# Reshaping a nanobody against a DUF4371 domain

The target is a DUF4371 domain-containing protein from Pancrustacea, possibly just one domain of it: MSSDIESFLCNYLQTTHFSIQLDESTLPDNAALLLAYVRFVMNQEIYEELLFARTLITDTKGESIFHVLKDYFIEKAIPLSNIISVATDGAPAMVGRYRGFISYLKQNVSGVLAIHCVIHRQHLVAKNLSSV

The starting binder is a 115-residue nanobody: QVQLVESGGGLVQAGGSLRLSCAASGFTFSVAIWAWYRQAPGKEREWVAAIITGNDETKYADSVKGRFTISRDNAKNTVYLQMNSLKPEDTAVYYCYVLRTGKYWGQGTQVTVSA

The site centres on the target's strands, which mix hydrophobic residues (L27, L33, L35, Y37, L50, F52, A53) with charged and polar ones (E48, E49, R54, T55). Around them lie helical I5 and E6 and loop residues such as P28, D29, N128 and S130. The nanobody meets this surface with its three binding loops, CDR1, CDR2 and CDR3, and a little framework. Numbering is sequential along each chain and follows no antibody scheme.

All structures and outcomes here are computed, not measured, and real binding may differ. Each variant is built on and compared with the incumbent, the best design so far.

## 1. F27Y and K59V

The binder's F27, in CDR1, has no steady target contact. Its K59, in CDR2, rests against target L27 and forms a salt bridge with D29. What's the verdict on F27Y with K59V?

Prediction: Very unfavourable, with much weaker binding.

The variant has no reliable docked position, and the starting design stays. Valine cannot replace lysine's charge or reach, so losing the salt bridge is a plausible cause, though the two changes cannot be separated.

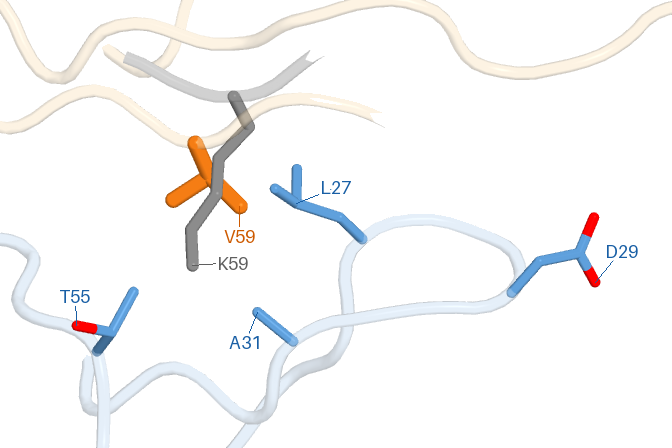
Binder change K59V near target L27, D29, A31 and T55, with the old side chain gray, the new one orange and target residues blue. These views use one predicted model apiece and draw its polar contacts as dashes; the text follows the consensus of the predictions, so the two can differ.

## 2. A32V

The binder's A32, in CDR1, only grazes target L50. Is the A32V variant a stronger binder?

Prediction: No, it's a far weaker binder.

The model cannot place it with confidence, and the change is dropped. A branched side chain may crowd the loop and disturb its neighbours V31 and I33, which both touch the target.

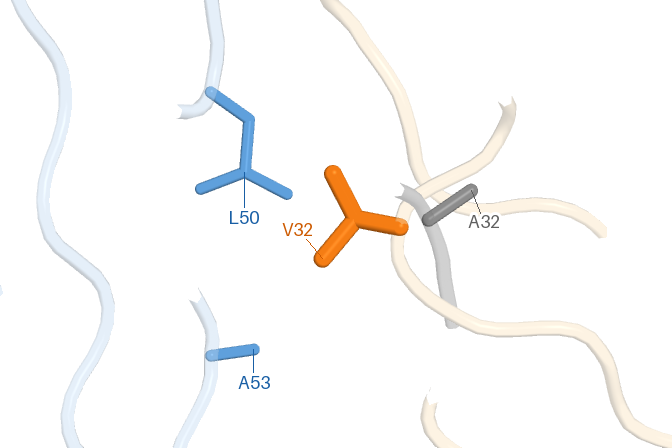
Binder change A32V, laid onto the earlier design's pose, beside target L50 and A53.

## 3. E57Y and T101Y

In CDR2, the binder's E57 lies against target T55 and hydrogen-bonds to it. In CDR3, T101 touches target E49. Should E57Y and T101Y go into the affinity-maturation round?

Prediction: No; together they seem to undermine binding badly.

No dependable pose emerges, so neither is kept. Either aromatic ring could be too bulky for its spot, but the pair does not reveal which is responsible.

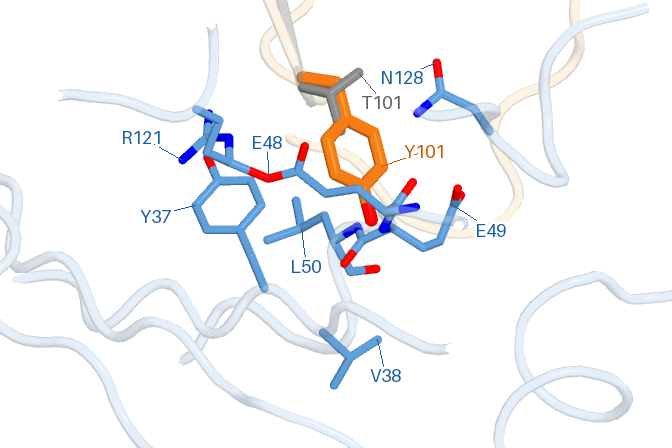
Binder change T101Y, laid onto the earlier design's pose, among target Y37, E48, E49, L50 and N128.

## 4. E57D

This change keeps the charge of binder E57, the partner of target T55, while shortening it by one carbon. What is the consequence for binding?

Prediction: Reduced binding.

The docking becomes uncertain, and E57 stays. Since the charge is the same, the likely issue is how far the side chain reaches.

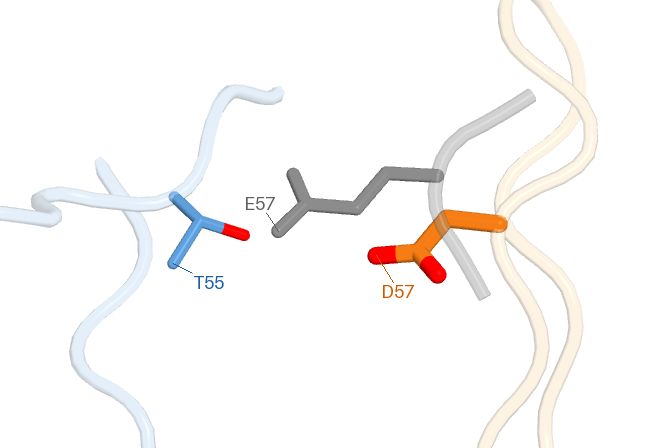
Binder change E57D beside target T55.

## 5. I33M and I52M

The binder's I33, in CDR1, sits against target L33 and A53, and I52, in CDR2, also meets A53. Does replacing both with methionine leave affinity intact?

Prediction: No, affinity drops sharply.

The variant finds no convincing fit and is set aside. Methionine is hydrophobic too, but longer and more flexible, so shape probably matters at one or both positions.

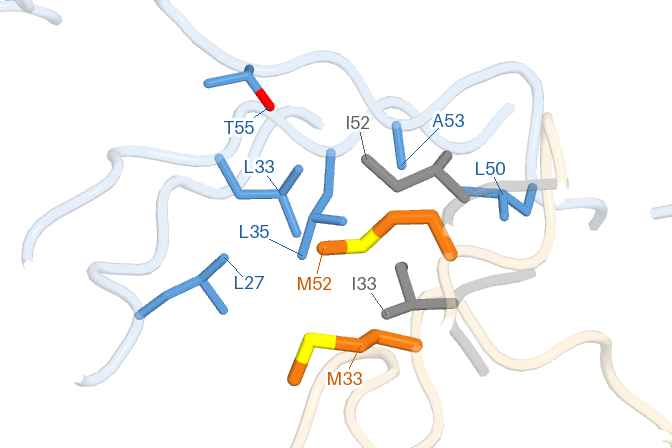
Binder changes I33M and I52M near target L33, L35, L50 and A53.

## 6. N55Q

The binder's N55, in CDR2, just brushes target R54. What's the verdict on the longer amide of N55Q?

Prediction: Neutral. Binding is essentially unchanged.

Q55 makes fuller contact with R54, and the binder's pose shifts. Extra contact does not automatically bring an advantage, and the incumbent keeps N55.

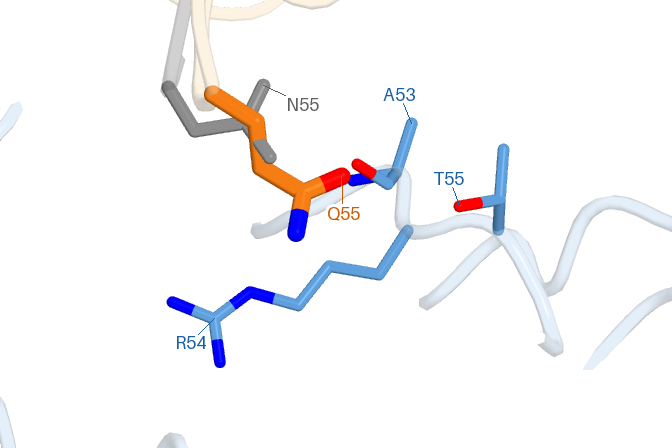
Binder change N55Q near target A53, R54 and T55.

## 7. G26L

The binder's G26, in CDR1, makes no consistent contact with the target. Is the G26L variant a stronger binder?

Prediction: No, it binds about as well.

L26 only skims target S130, probably burying too little surface to matter. The change is not carried forward.

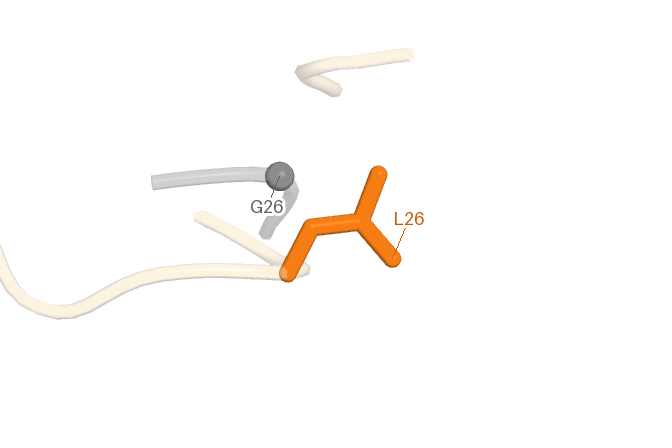
Binder change G26L, with no target residue close enough to be drawn.

## 8. F29H and G54D

The binder's F29, in CDR1, lightly touches target I5, and G54, in CDR2, lightly touches E6. Should F29H and G54D go into the affinity-maturation round?

Prediction: Yes; they seem to boost binding.

H29 still only grazes I5. D54, however, nestles against target F52, hydrogen-bonds to the backbone of A53 and forms a salt bridge with R54. These gains appear to outweigh the like charge of nearby E6. The contacts point to D54, although this variant alone cannot assign the credit. Both changes enter the incumbent.

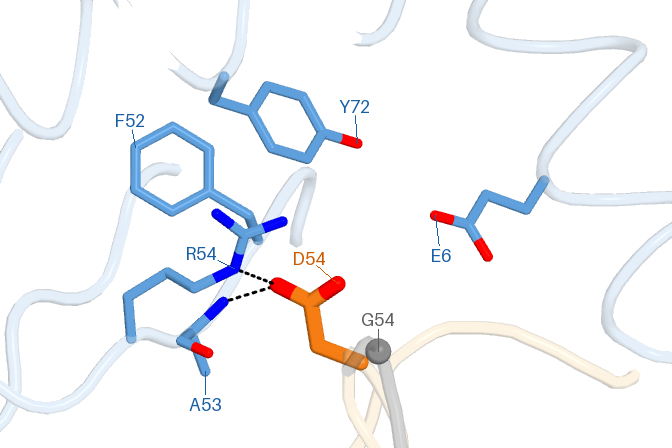
Binder change G54D among target E6, F52, A53, R54 and Y72.

## 9. T101E

In the incumbent, binder T101 touches target Y37 as well as E49. What does T101E do to binding?

Prediction: Greatly reduced binding.

The model no longer settles on a pose, and the change is rejected. A negative charge beside target E48 and E49 would be expected to repel them, and might also disturb the salt bridge from binder R100 to E49.

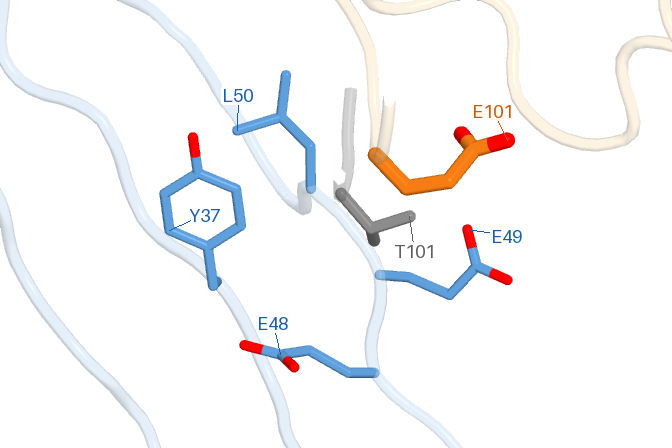
Binder change T101E near target Y37, E48, E49 and L50.

## 10. D54F

The binder's D54 contacts target F52, the A53 backbone and R54, while sitting near the like-charged E6. Does D54F leave affinity intact?

Prediction: No, affinity falls steeply.

There is no trustworthy pose, and D54 remains. Phenylalanine removes the repulsion from E6, but it can form neither the hydrogen bond nor the salt bridge, and its ring may not fit.

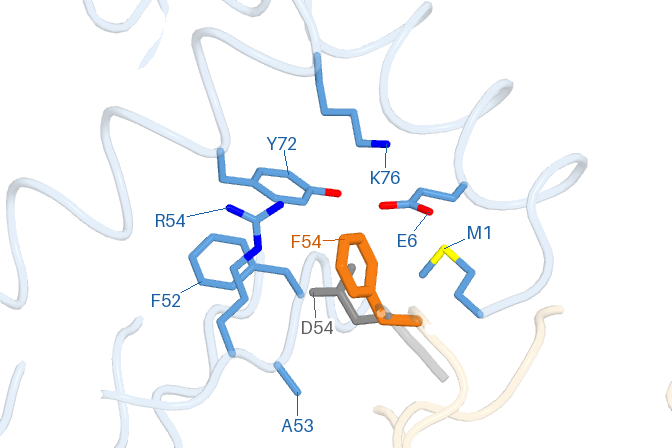
Binder change D54F near target E6, F52, A53 and R54.

## 11. Y97S

The binder's Y97, at the base of CDR3, has no lasting contact with the target. What's the verdict on Y97S?

Prediction: Neutral, with binding about the same.

S97 makes no steady contact either. Elsewhere, binder F27 comes to rest on target S130, and T28 forms a backbone-to-backbone hydrogen bond with it. These additions bring no clear benefit, and Y97 is retained.

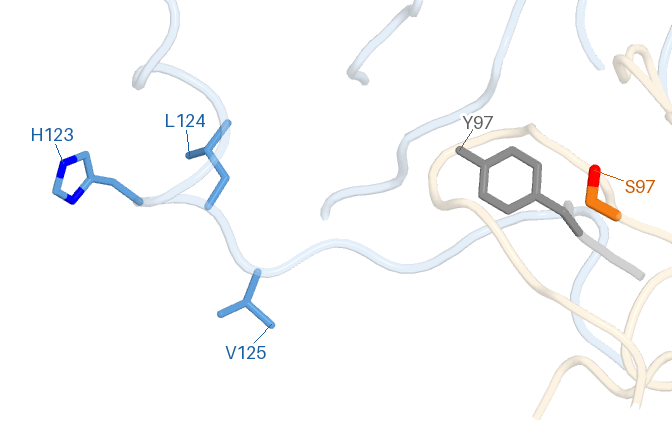
Binder change Y97S with target H123, L124 and V125.

## 12. T101L

Binder T101 still lies against target Y37 and E49. Is the T101L variant a stronger binder?

Prediction: Yes, stronger.

L101 keeps both contacts and extends to target E48 and N128. In CDR1, binder F27 now touches target S130, while T28 and S30 hydrogen-bond to it. Leucine probably suits this spot because it covers the tyrosine ring and the carbon portions of the glutamates without glutamate's repulsion or tyrosine's bulk. This variant becomes the incumbent.

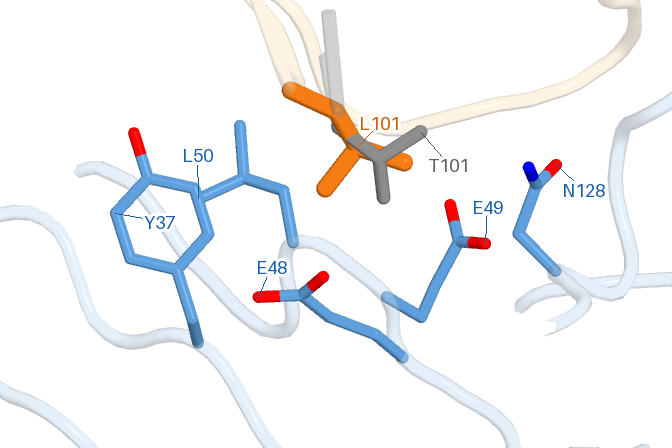
Binder change T101L among target Y37, E48, E49, L50 and N128.

## 13. D56S

The binder's D56, in CDR2, makes no steady target contact. Should D56S go into the affinity-maturation round?

Prediction: No; it seems to weaken binding.

S56 also stays clear of the target. Binder D54 loses its contact with target F52, and L101 trades E48 for L50. These small rearrangements do not clearly explain the loss, though D56 may help hold the loop in shape. It stays.

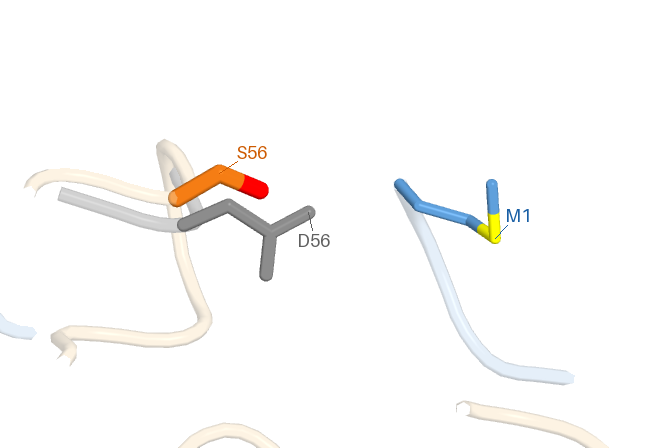
Binder change D56S with target M1.

## 14. E57D

Binder E57 still touches and hydrogen-bonds to target T55, now in a design carrying H29, D54 and L101. How does E57D affect binding in this setting?

Prediction: Reduced binding.

This time the pose is readable: D57 keeps the hydrogen bond but no longer lies snugly against T55. Together with variant 4, this suggests that glutamate's extra carbon supplies useful packing. E57 is kept.

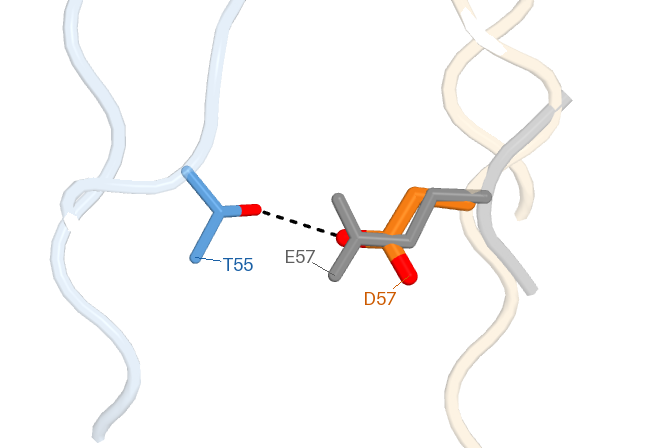
Binder change E57D next to target T55.

## 15. D54G

Binder D54 leans on target F52 and R54, with its hydrogen bond to the A53 backbone and its salt bridge to R54. Does restoring glycine, with H29 still present, leave affinity intact?

Prediction: No, affinity drops a long way.

G54 loses all of those interactions and merely brushes target E6. Binder S30 gives up its hydrogen bond to S130 and touches I5 instead, while K59 loses some contact with D29. This reversal isolates D54 as a major contributor, probably one that steadies the wider interface. The incumbent stands.

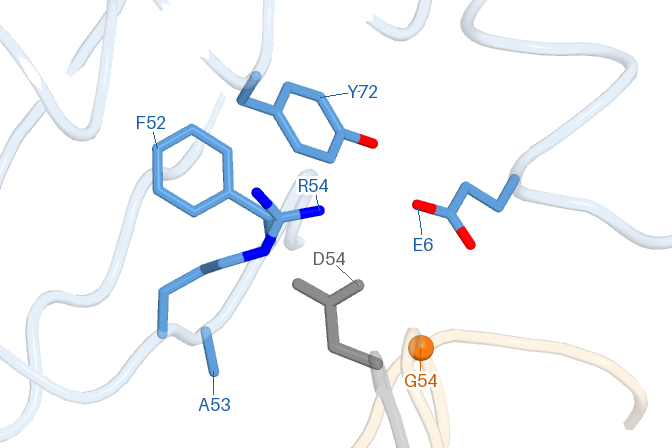
Binder change D54G near target E6, F52, A53 and R54.

## 16. A35I

The binder's A35, at the end of CDR1, has no steady contact with the target. What's the verdict on A35I?

Prediction: Favourable. Binding improves.

I35 reaches target P28, which binder W47 also touches. The larger hydrophobic side chain likely fills space beside the proline ring. The backbone hydrogen bond from binder T28 to target S130 disappears, evidently an affordable loss, and A35I is adopted.

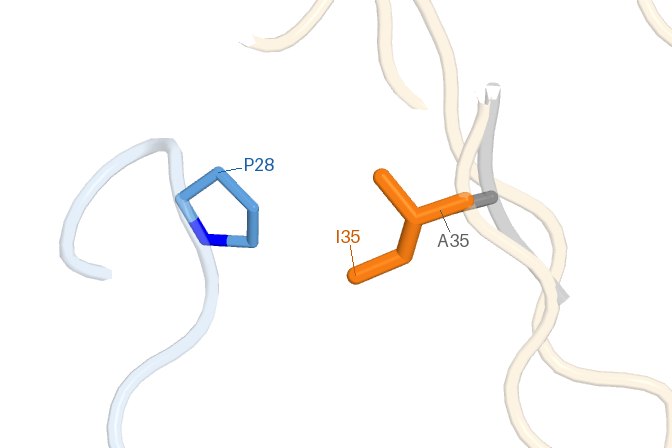
Binder change A35I beside target P28.

## The resulting design

The best design overall carries F29H, A35I, G54D and T101L: QVQLVESGGGLVQAGGSLRLSCAASGFTHSVAIWIWYRQAPGKEREWVAAIITDNDETKYADSVKGRFTISRDNAKNTVYLQMNSLKPEDTAVYYCYVLRLGKYWGQGTQVTVSA

It is predicted to bind far better than the starting nanobody, although confidence in its modelled interface is only moderate.

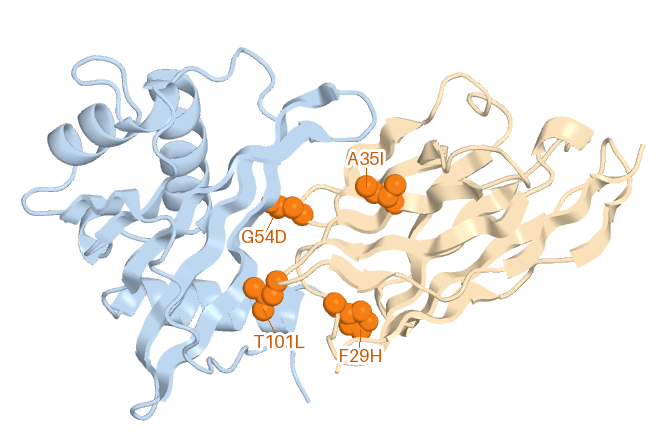
The whole final complex, with the target pale blue, the binder pale orange and the side chains that differ from the start as orange spheres.

## What this target wants

The predictions favor a hydrophobic centre with closely fitting side chains. Binder V31 covers target L50 and F52, I33 and I52 meet A53, and I35 joins W47 at P28. Position 101 prefers leucine, a medium-sized uncharged residue, against target Y37, E48, E49 and N128.

Around that centre, they favor well-placed polar partners. The best supported is aspartate at binder position 54, which engages target R54 and the A53 backbone, followed by a full-length glutamate at 57 for T55. The model also retains salt bridges from binder K59 to target D29 and from R100 to E49, though neither was tested alone. The benefit of H29 is unestablished, and the changes tried at binder 26, 55 and 97 make little difference.

The predictions argue against a negative charge at binder 101, glycine or phenylalanine at 54, a shorter acid at 57 and valine at 32. The paired changes F27Y with K59V, E57Y with T101Y, and I33M with I52M also fare badly. Finally, they favor keeping binder D56, a reminder that a residue can matter without touching the target.